The binder covers a patch of helices and loops on an NAD-binding protein from Desulfuromonadia. Nonpolar helical side chains make up one part of this surface, with glutamates nearby, while an arginine and the loop that follows it make up another.

Target sequence: MGEVGAATRMKFVVNLVQSELMVALAEGLVLGEKLGFNAEKILEVLESGGVASPLFNAKGRSIARGDFSRNLALKYVYEGLMQAKEVADKSSLELPAANAVAKVYEKAVKAGRGEEDFSAVIKELG

Starting nanobody (VHH) sequence: QVQLVESGGGLVQAGDSLRLSCAASGRTSGIKYMGWFRQAPGKERERVASISVSNGATDYADSVKGRFTISRDNAKRTLYLQMNTLKPEDTAVYYCAAIESVTTQYWGQGTQVTVSS

Backbone model:
Amino acid sequence: MGEVGAATRMKFVVNLVQSELMVALAEGLVLGEKLGFNAEKILEVLESGGVASPLFNAKGRSIARGDFSRNLALKYVYEGLMQAKEVADKSSLELPAANAVAKVYEKAVKAGRGEEDFSAVIKELG
Amino acid sequence: QVQLVESGGGLVQAGDSLRLSCAASGRTSGIKYMGWFRQAPGKERERVASISVSNGATDYADSVKGRFTISRDNAKRTLYLQMNTLKPEDTAVYYCAAIESVTTQYWGQGTQVTVSS
Repeated sequence: MGEVGAATRMKFVVNLVQSELMVALAEGLVLGEKLGFNAEKILEVLESGGVASPLFNAKGRSIARGDFSRNLALKYVYEGLMQAKEVADKSSLELPAANAVAKVYEKAVKAGRGEEDFSAVIKELG
Repeated sequence: QVQLVESGGGLVQAGDSLRLSCAASGRTSGIKYMGWFRQAPGKERERVASISVSNGATDYADSVKGRFTISRDNAKRTLYLQMNTLKPEDTAVYYCAAIESVTTQYWGQGTQVTVSS
């Protein structure tokens, strides 16, 4: 594998994980609020344990304060996820979590949220 | 349903102060945070300041720290933004926001602030 080709392939892997982590955080926040916890407390617990992630800290705090200003457009995250799924399909690799997550992003794009930060995917879960 | 109405915007000179108000009405008992956002022409809306309804904790964007102060008068159901030492870069439409949950936010119509050099 060439270094240029390897960098592109690694981007597909990173995009896949990033898109899935965002939806995992979003579902956790929605569920936790339904169970009576506030978002700041949920984030505090996540940060103190084995699932801590800089993504959770940054996006979680923004979400909690209603800040969906675009850092990375939702439509591009969705496109990157679909590219990663296509690459996996060509390798005969099934990605069940990616399939489920893609439906959430697709719903958000169809709802007109493509130009918002990709954290706005949470608005389709409520 | 929460309704938010901003007021206090206007045209001022650099270095001036201005105080924005946001009157909240409707079912406000579920609001967790309130905040001010702004959108300059050709730019994305950005958070300026937020305040927690439960404990009054505040948070500010780096660009306004030390110059702007967010506060709330619970009895009047009013959110304030005191803007001191205004700069031309502060020119924007300022929006009041109320955050009920991670999926539900309410917004005002916005008030224009223009800072001339």

All structures and outcomes here are computed predictions, and none rests on a binding measurement. Residues are numbered sequentially along each chain, without an antibody numbering scheme.

At the start, Val102 in the binder's CDR3 nestles against target Leu29, Val30, Glu33, Ile63 and Ile122, with a backbone hydrogen bond to Glu33. Binder Thr103 meets target Ile122 and Gly126, and binder Ile99 rests on target Arg65 and Gly66. In CDR1, Tyr33 hydrogen-bonds to target Glu40 and leans on Arg65. Framework residues Phe37, Glu44 and Arg47 cover the target's loop, where Glu44 forms a salt bridge with target Arg70. This design is the first running best, and each step mutates whichever design currently holds that place.

Step 1, p.Ser50Pro/p.Val102Phe, is predicted to be very harmful. Ser50 in CDR2 only grazed target Arg65, whereas Val102 was closely surrounded. The mutant cannot be placed reliably on the target. A phenyl ring may be too large for valine's niche, or proline may distort the backbone, but the two effects cannot be separated.

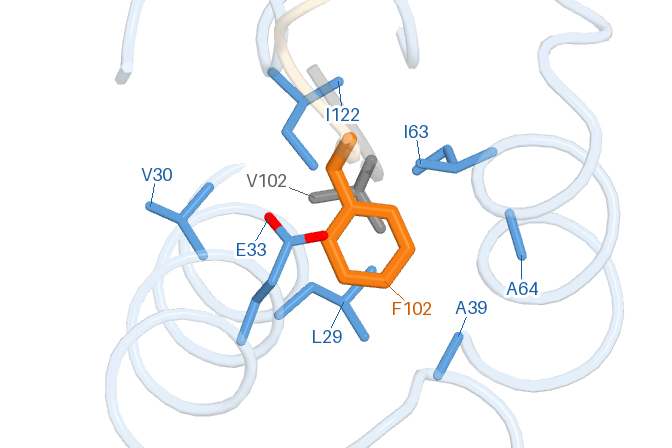
The p.Val102Phe site, with the old side chain gray, the new one orange, and target residues, including Leu29, Val30 and Ile63, blue. Throughout, dashed lines are the polar contacts of just the one model drawn; the discussion ignores those that don't recur across predictions.

With p.Ser52Glu/p.Ile99Val in step 2, predicted affinity rises. The shorter CDR3 valine keeps target Arg65 but gives up Gly66, as does binder Phe37. In CDR2, Ser52 had no stable partner, and Glu52 sits near the like-charged target Glu40. Binder Arg47 also approaches target Arg65. These contacts do not explain the gain, but both mutations are carried forward.

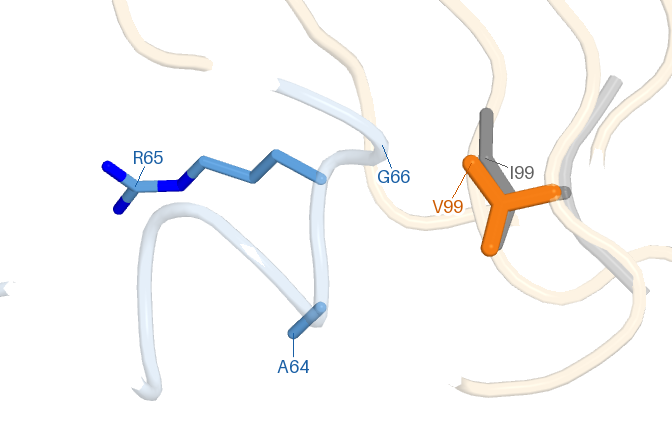
The p.Ile99Val site beside target Ala64, Arg65 and Gly66.

Step 3 tries p.Val99Arg/p.Ser101Gly in CDR3, and the modelled interface deteriorates sharply. Arg99 reaches target Arg65, Gly66 and Phe68 and hydrogen-bonds to the backbone of Ile63, while binder Thr103 loses target Ile122. Position 101 brushes target Glu33 either way. Added contacts need not help: arginine's charge beside Arg65, or glycine's flexibility, may outweigh them.

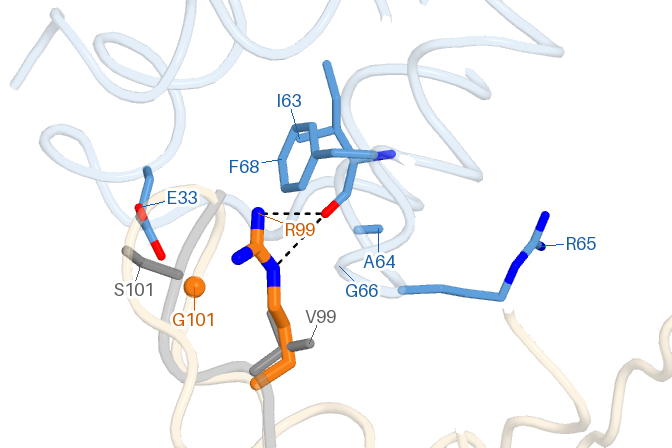
The p.Val99Arg/p.Ser101Gly pair near target Glu33, Ile63, Arg65 and Phe68.

In step 4, p.Ser101Asp/p.Val102Gln gives a far poorer predicted binder, with no dependable bound arrangement. Aspartate puts a negative charge where serine skimmed target Glu33, and glutamine brings a polar amide to valine's largely nonpolar surroundings. Either could be responsible.

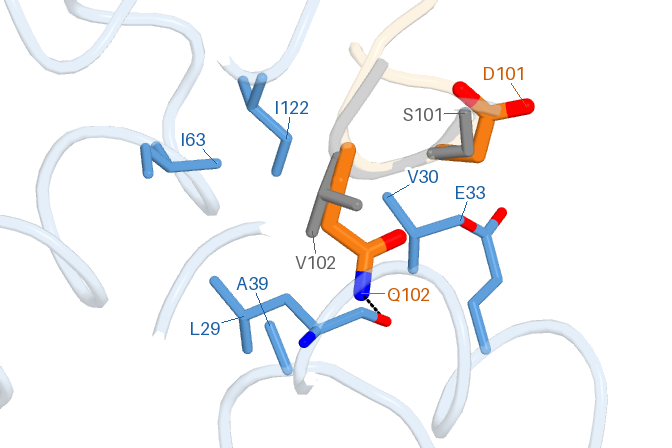
The p.Ser101Asp/p.Val102Gln pair with target Leu29, Val30, Glu33 and Ile63.

Step 5, p.Asn55Ser/p.Gln105Thr, is predicted to be harmless, though no real help. Position 55 in CDR2 has no lasting contact in either form. In CDR3, Gln105 grazed target Gly66, Phe68 and Lys123, and threonine grazes only Gly66. Binder Phe37 regains target Gly66, and binder Glu44 adds a hydrogen bond to the backbone of target Arg70. The running best stays as it is.

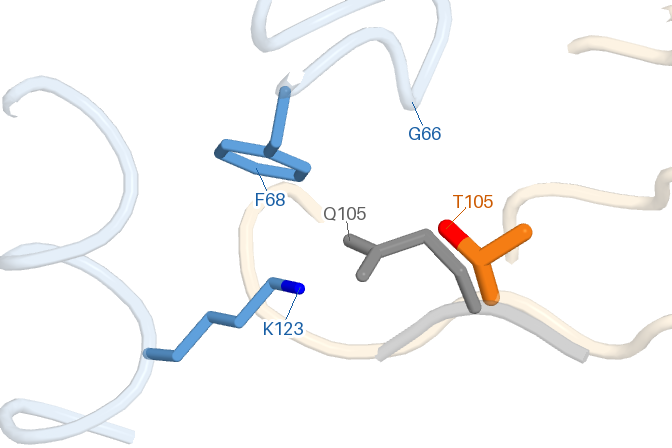
The p.Gln105Thr site facing target Gly66, Phe68 and Lys123.

Step 6 introduces p.Tyr33Asn/p.Asp59Pro, and the modelled interface improves. Tyr33 lay against target Glu40, Ala64 and Arg65 and hydrogen-bonded to Glu40, whereas asparagine keeps only Arg65. In CDR2, proline also touches Arg65 but lacks aspartate's salt bridge, and binder Arg47 leaves target Asp67. Such losses do not account for the gain, although a smaller residue at 33 or a stiffer backbone at 59 might ease the fit. Both join Glu52 and Val99 in the running best.

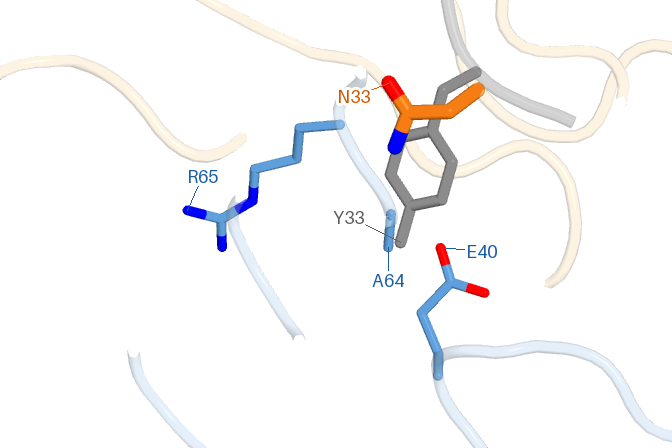
The p.Tyr33Asn site next to target Glu40, Ala64 and Arg65.

After p.Val99Ile/p.Ser101Glu in step 7, predicted affinity falls steeply. Val99 rested on target Arg65 and Ser101 lay at the edge of target Glu33, but the mutant's placement is uncertain. The starting design accommodated Ile99, so suspicion falls on a second acid at 101, possibly repelled by Glu33, though this step does not isolate it.

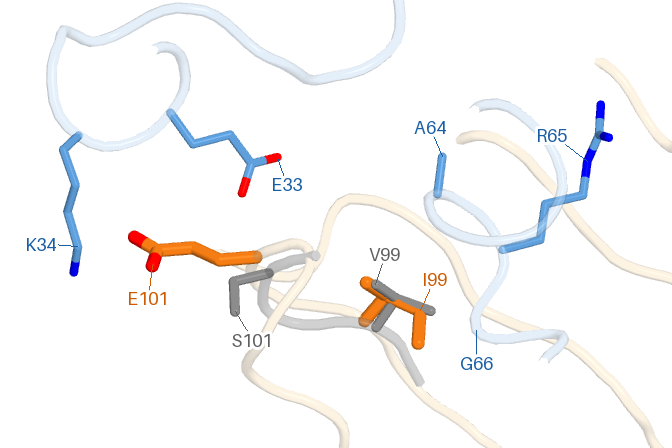
The p.Val99Ile/p.Ser101Glu pair near target Glu33, Lys34 and Arg65.

Step 8, p.Glu52Gln/p.Pro59Lys, makes a much poorer predicted binder. In the running best, Glu52 touches target Glu40, and glutamine preserves that contact without the like charge. Lys59 loses proline's contact with target Arg65, perhaps because the two positive side chains repel. Any benefit from neutralizing position 52 fails to rescue the pair.

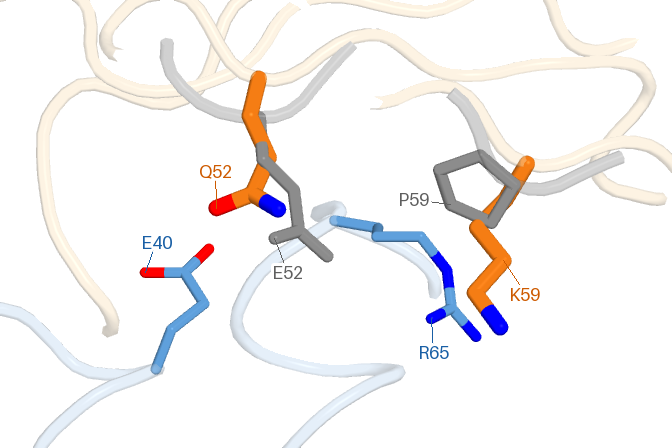
The p.Glu52Gln/p.Pro59Lys pair alongside target Glu40 and Arg65.

In step 9, p.Glu52Leu/p.Thr103Tyr is predicted to be strongly harmful, and no trustworthy complex emerges. Leucine offers no polar group to target Glu40, while tyrosine may be too bulky where threonine met target Ile122 and Gly126. Without new contacts to inspect, both ideas are conjecture.

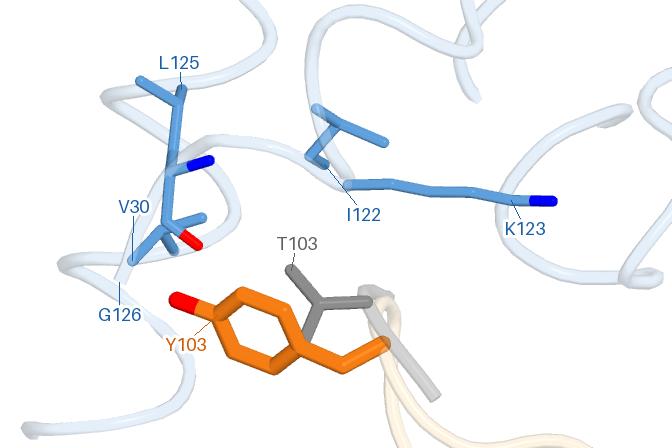
The p.Thr103Tyr site near target Ile122, Lys123 and Gly126.

With p.Asn33His/p.Val102Ile in step 10, the modelled interface deteriorates greatly. Histidine keeps target Arg65 and adds hydrogen bonds to Glu40 and the backbone of Ala64, and isoleucine retains all of valine's partners. Elsewhere, binder Arg45 loses its backbone hydrogen bond to target Ser69, and binder Thr103 and Gln105 part from target Gly126 and Phe68, respectively. Larger side chains may fit locally yet shift the rest of the binder.

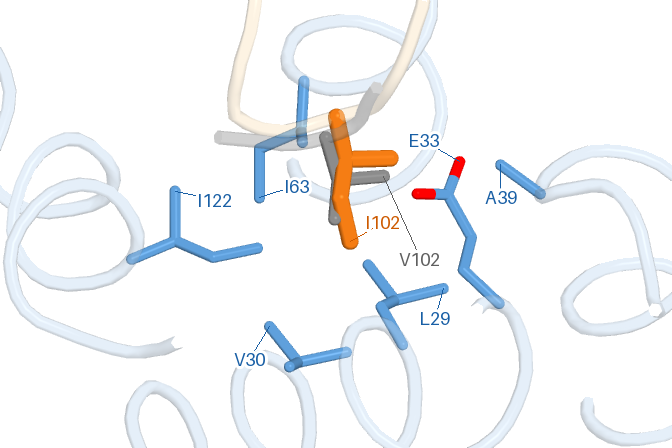
The p.Val102Ile site among target Leu29, Val30, Ile63 and Ile122.

Step 11 brings p.Asn33Glu/p.Ser54Ala, and predicted affinity falls a long way. Binder residue 33 still touches target Arg65 but now sets a negative charge near target Glu40, already a neighbour of binder Glu52. This crowding of acids is a plausible cause, although alanine in CDR2 also drops serine's faint contact with target Asn38.

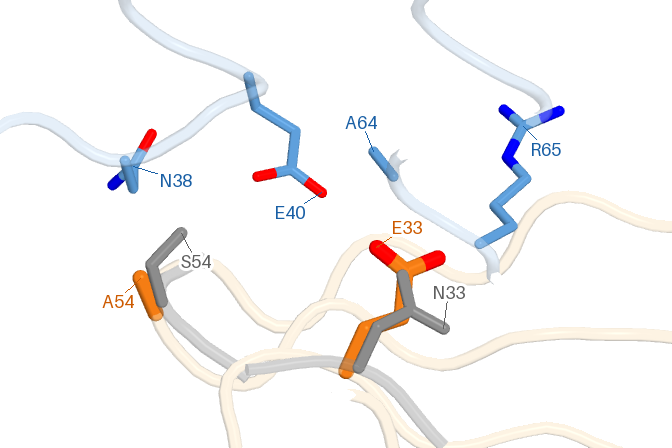
The p.Asn33Glu/p.Ser54Ala pair with target Asn38, Glu40 and Arg65.

Step 12, p.Glu52Arg/p.Thr103Glu, yields a far poorer predicted binder. Arg52 turns the like-charge pairing with target Glu40 into a salt bridge, but also comes close to the target's positive Arg61 and Arg65. Glu103 keeps target Ile122, trades Gly126 for Lys123 and approaches the negative Glu33. On a surface of mixed charge, attracting one neighbour can mean repelling another, which may be the problem here.

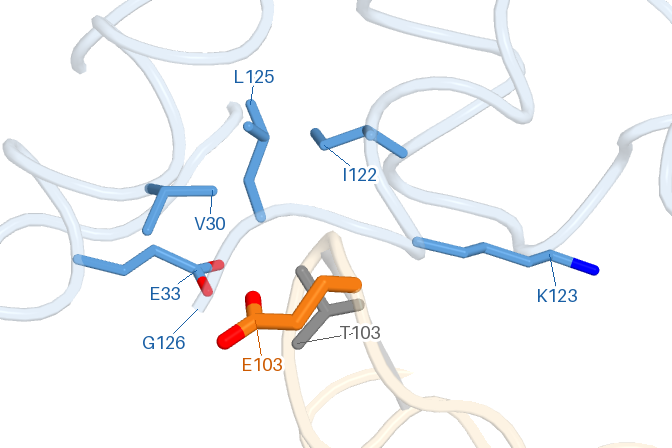
The p.Thr103Glu site beside target Glu33, Ile122 and Lys123.

In step 13, p.Gly30Ser/p.Asn33Tyr is predicted to be harmful. Position 30 in CDR1 has no steady partner before or after. The restored tyrosine recovers target Ala64 and its hydrogen bond to Glu40, and binder Arg47 returns to target Asp67, but binder Val99 loses target Arg65. This fits a preference for a small residue at 33, though replacing glycine could also alter the loop.

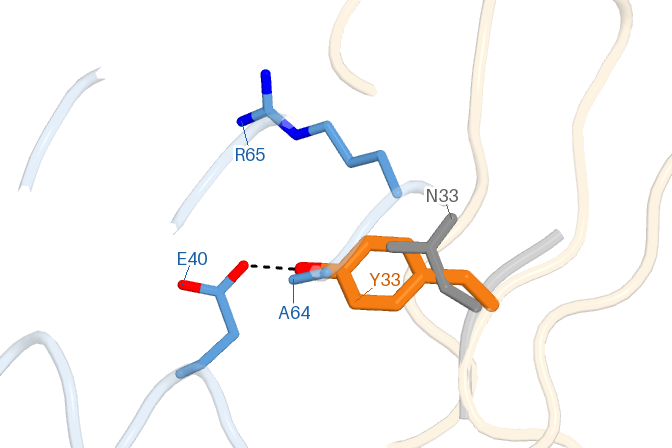
The p.Asn33Tyr site facing target Glu40, Ala64 and Arg65.

Under p.Pro59Gln/p.Gln105Tyr in step 14, the modelled interface deteriorates severely. Gln59 still touches target Arg65, and Tyr105 adds target Lys123 to Gly66 and Phe68. In the framework, Arg47 gains a salt bridge to target Asp67 and Glu44 a hydrogen bond to the backbone of target Arg70, while Arg45 loses its bond to target Ser69. That loss, or the loss of proline's rigidity, may matter more than the gains.

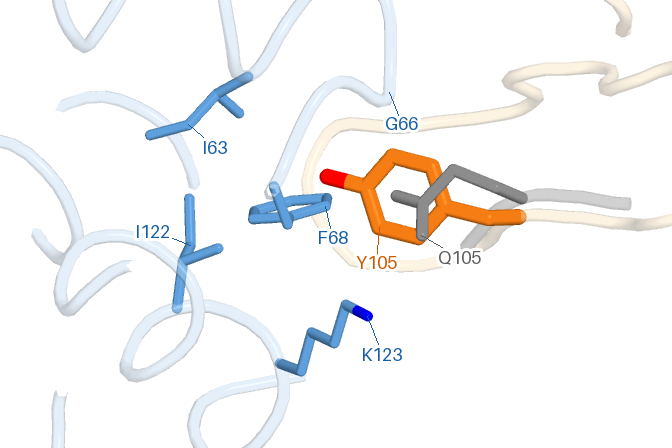
The p.Gln105Tyr site near target Gly66, Phe68 and Lys123.

Step 15 tests p.Glu52Leu/p.Gln105Thr, and predicted affinity falls. Leucine stays against target Glu40, but threonine gives up target Phe68 and only skims Gly66. Binder Asn33 gains a hydrogen bond to the backbone of target Ala64, while binder Arg45 again loses target Ser69. Threonine may cost more than in step 5 because Gln105 now has firmer contacts to lose. The milder fall than in step 9, which shared Leu52, also casts suspicion on Tyr103 there.

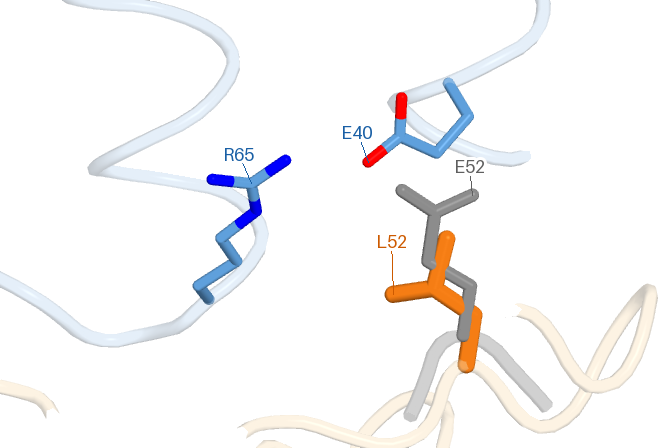
The p.Glu52Leu site with target Glu40 and Arg65.

The overall best is the design from step 6, carrying p.Tyr33Asn/p.Ser52Glu/p.Asp59Pro/p.Ile99Val. It is a far better predicted binder than the start, and its interface is modelled with moderate confidence.

Final sequence: QVQLVESGGGLVQAGDSLRLSCAASGRTSGIKNMGWFRQAPGKERERVASIEVSNGATPYADSVKGRFTISRDNAKRTLYLQMNTLKPEDTAVYYCAAVESVTTQYWGQGTQVTVSS

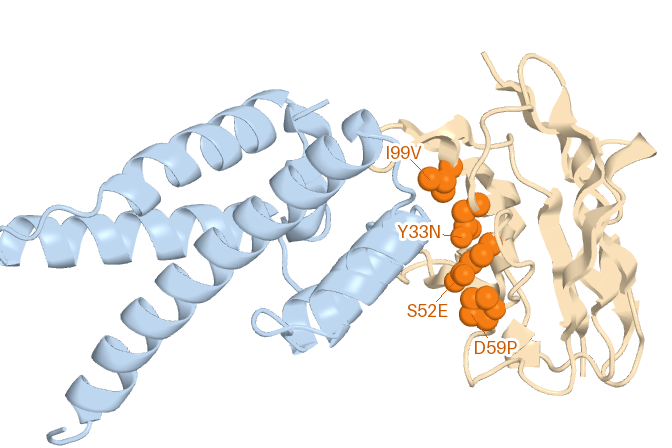
The whole final complex, with the target pale blue, the binder pale orange, and side chains that differ from the start as orange spheres.

Against this target, the predictions favor a compact CDR3: nonpolar Val102 against the target's Leu29, Val30, Ile63 and Ile122, flanked by small, neutral Ser101 and Thr103. Around target Arg65 they favor modest, uncharged side chains, namely binder Asn33, Pro59 and Val99. Binder Phe37, Glu44, Arg45 and Gln105 hold the target's loop from Gly66 to Arg70, and every variant seen to lose the backbone bond to target Ser69 fares worse. Binder Glu52 stays despite lying beside target Glu40, for reasons the contacts leave open.

The predictions argue against extra bulk at binder positions 33, 99, 102 and 103, acids at 33, 101 or 103 near the target's glutamates, and new positive charges around target Arg65. Because the mutations come in pairs, these preferences are inferences, and added contacts alone are a poor guide to a better predicted binder.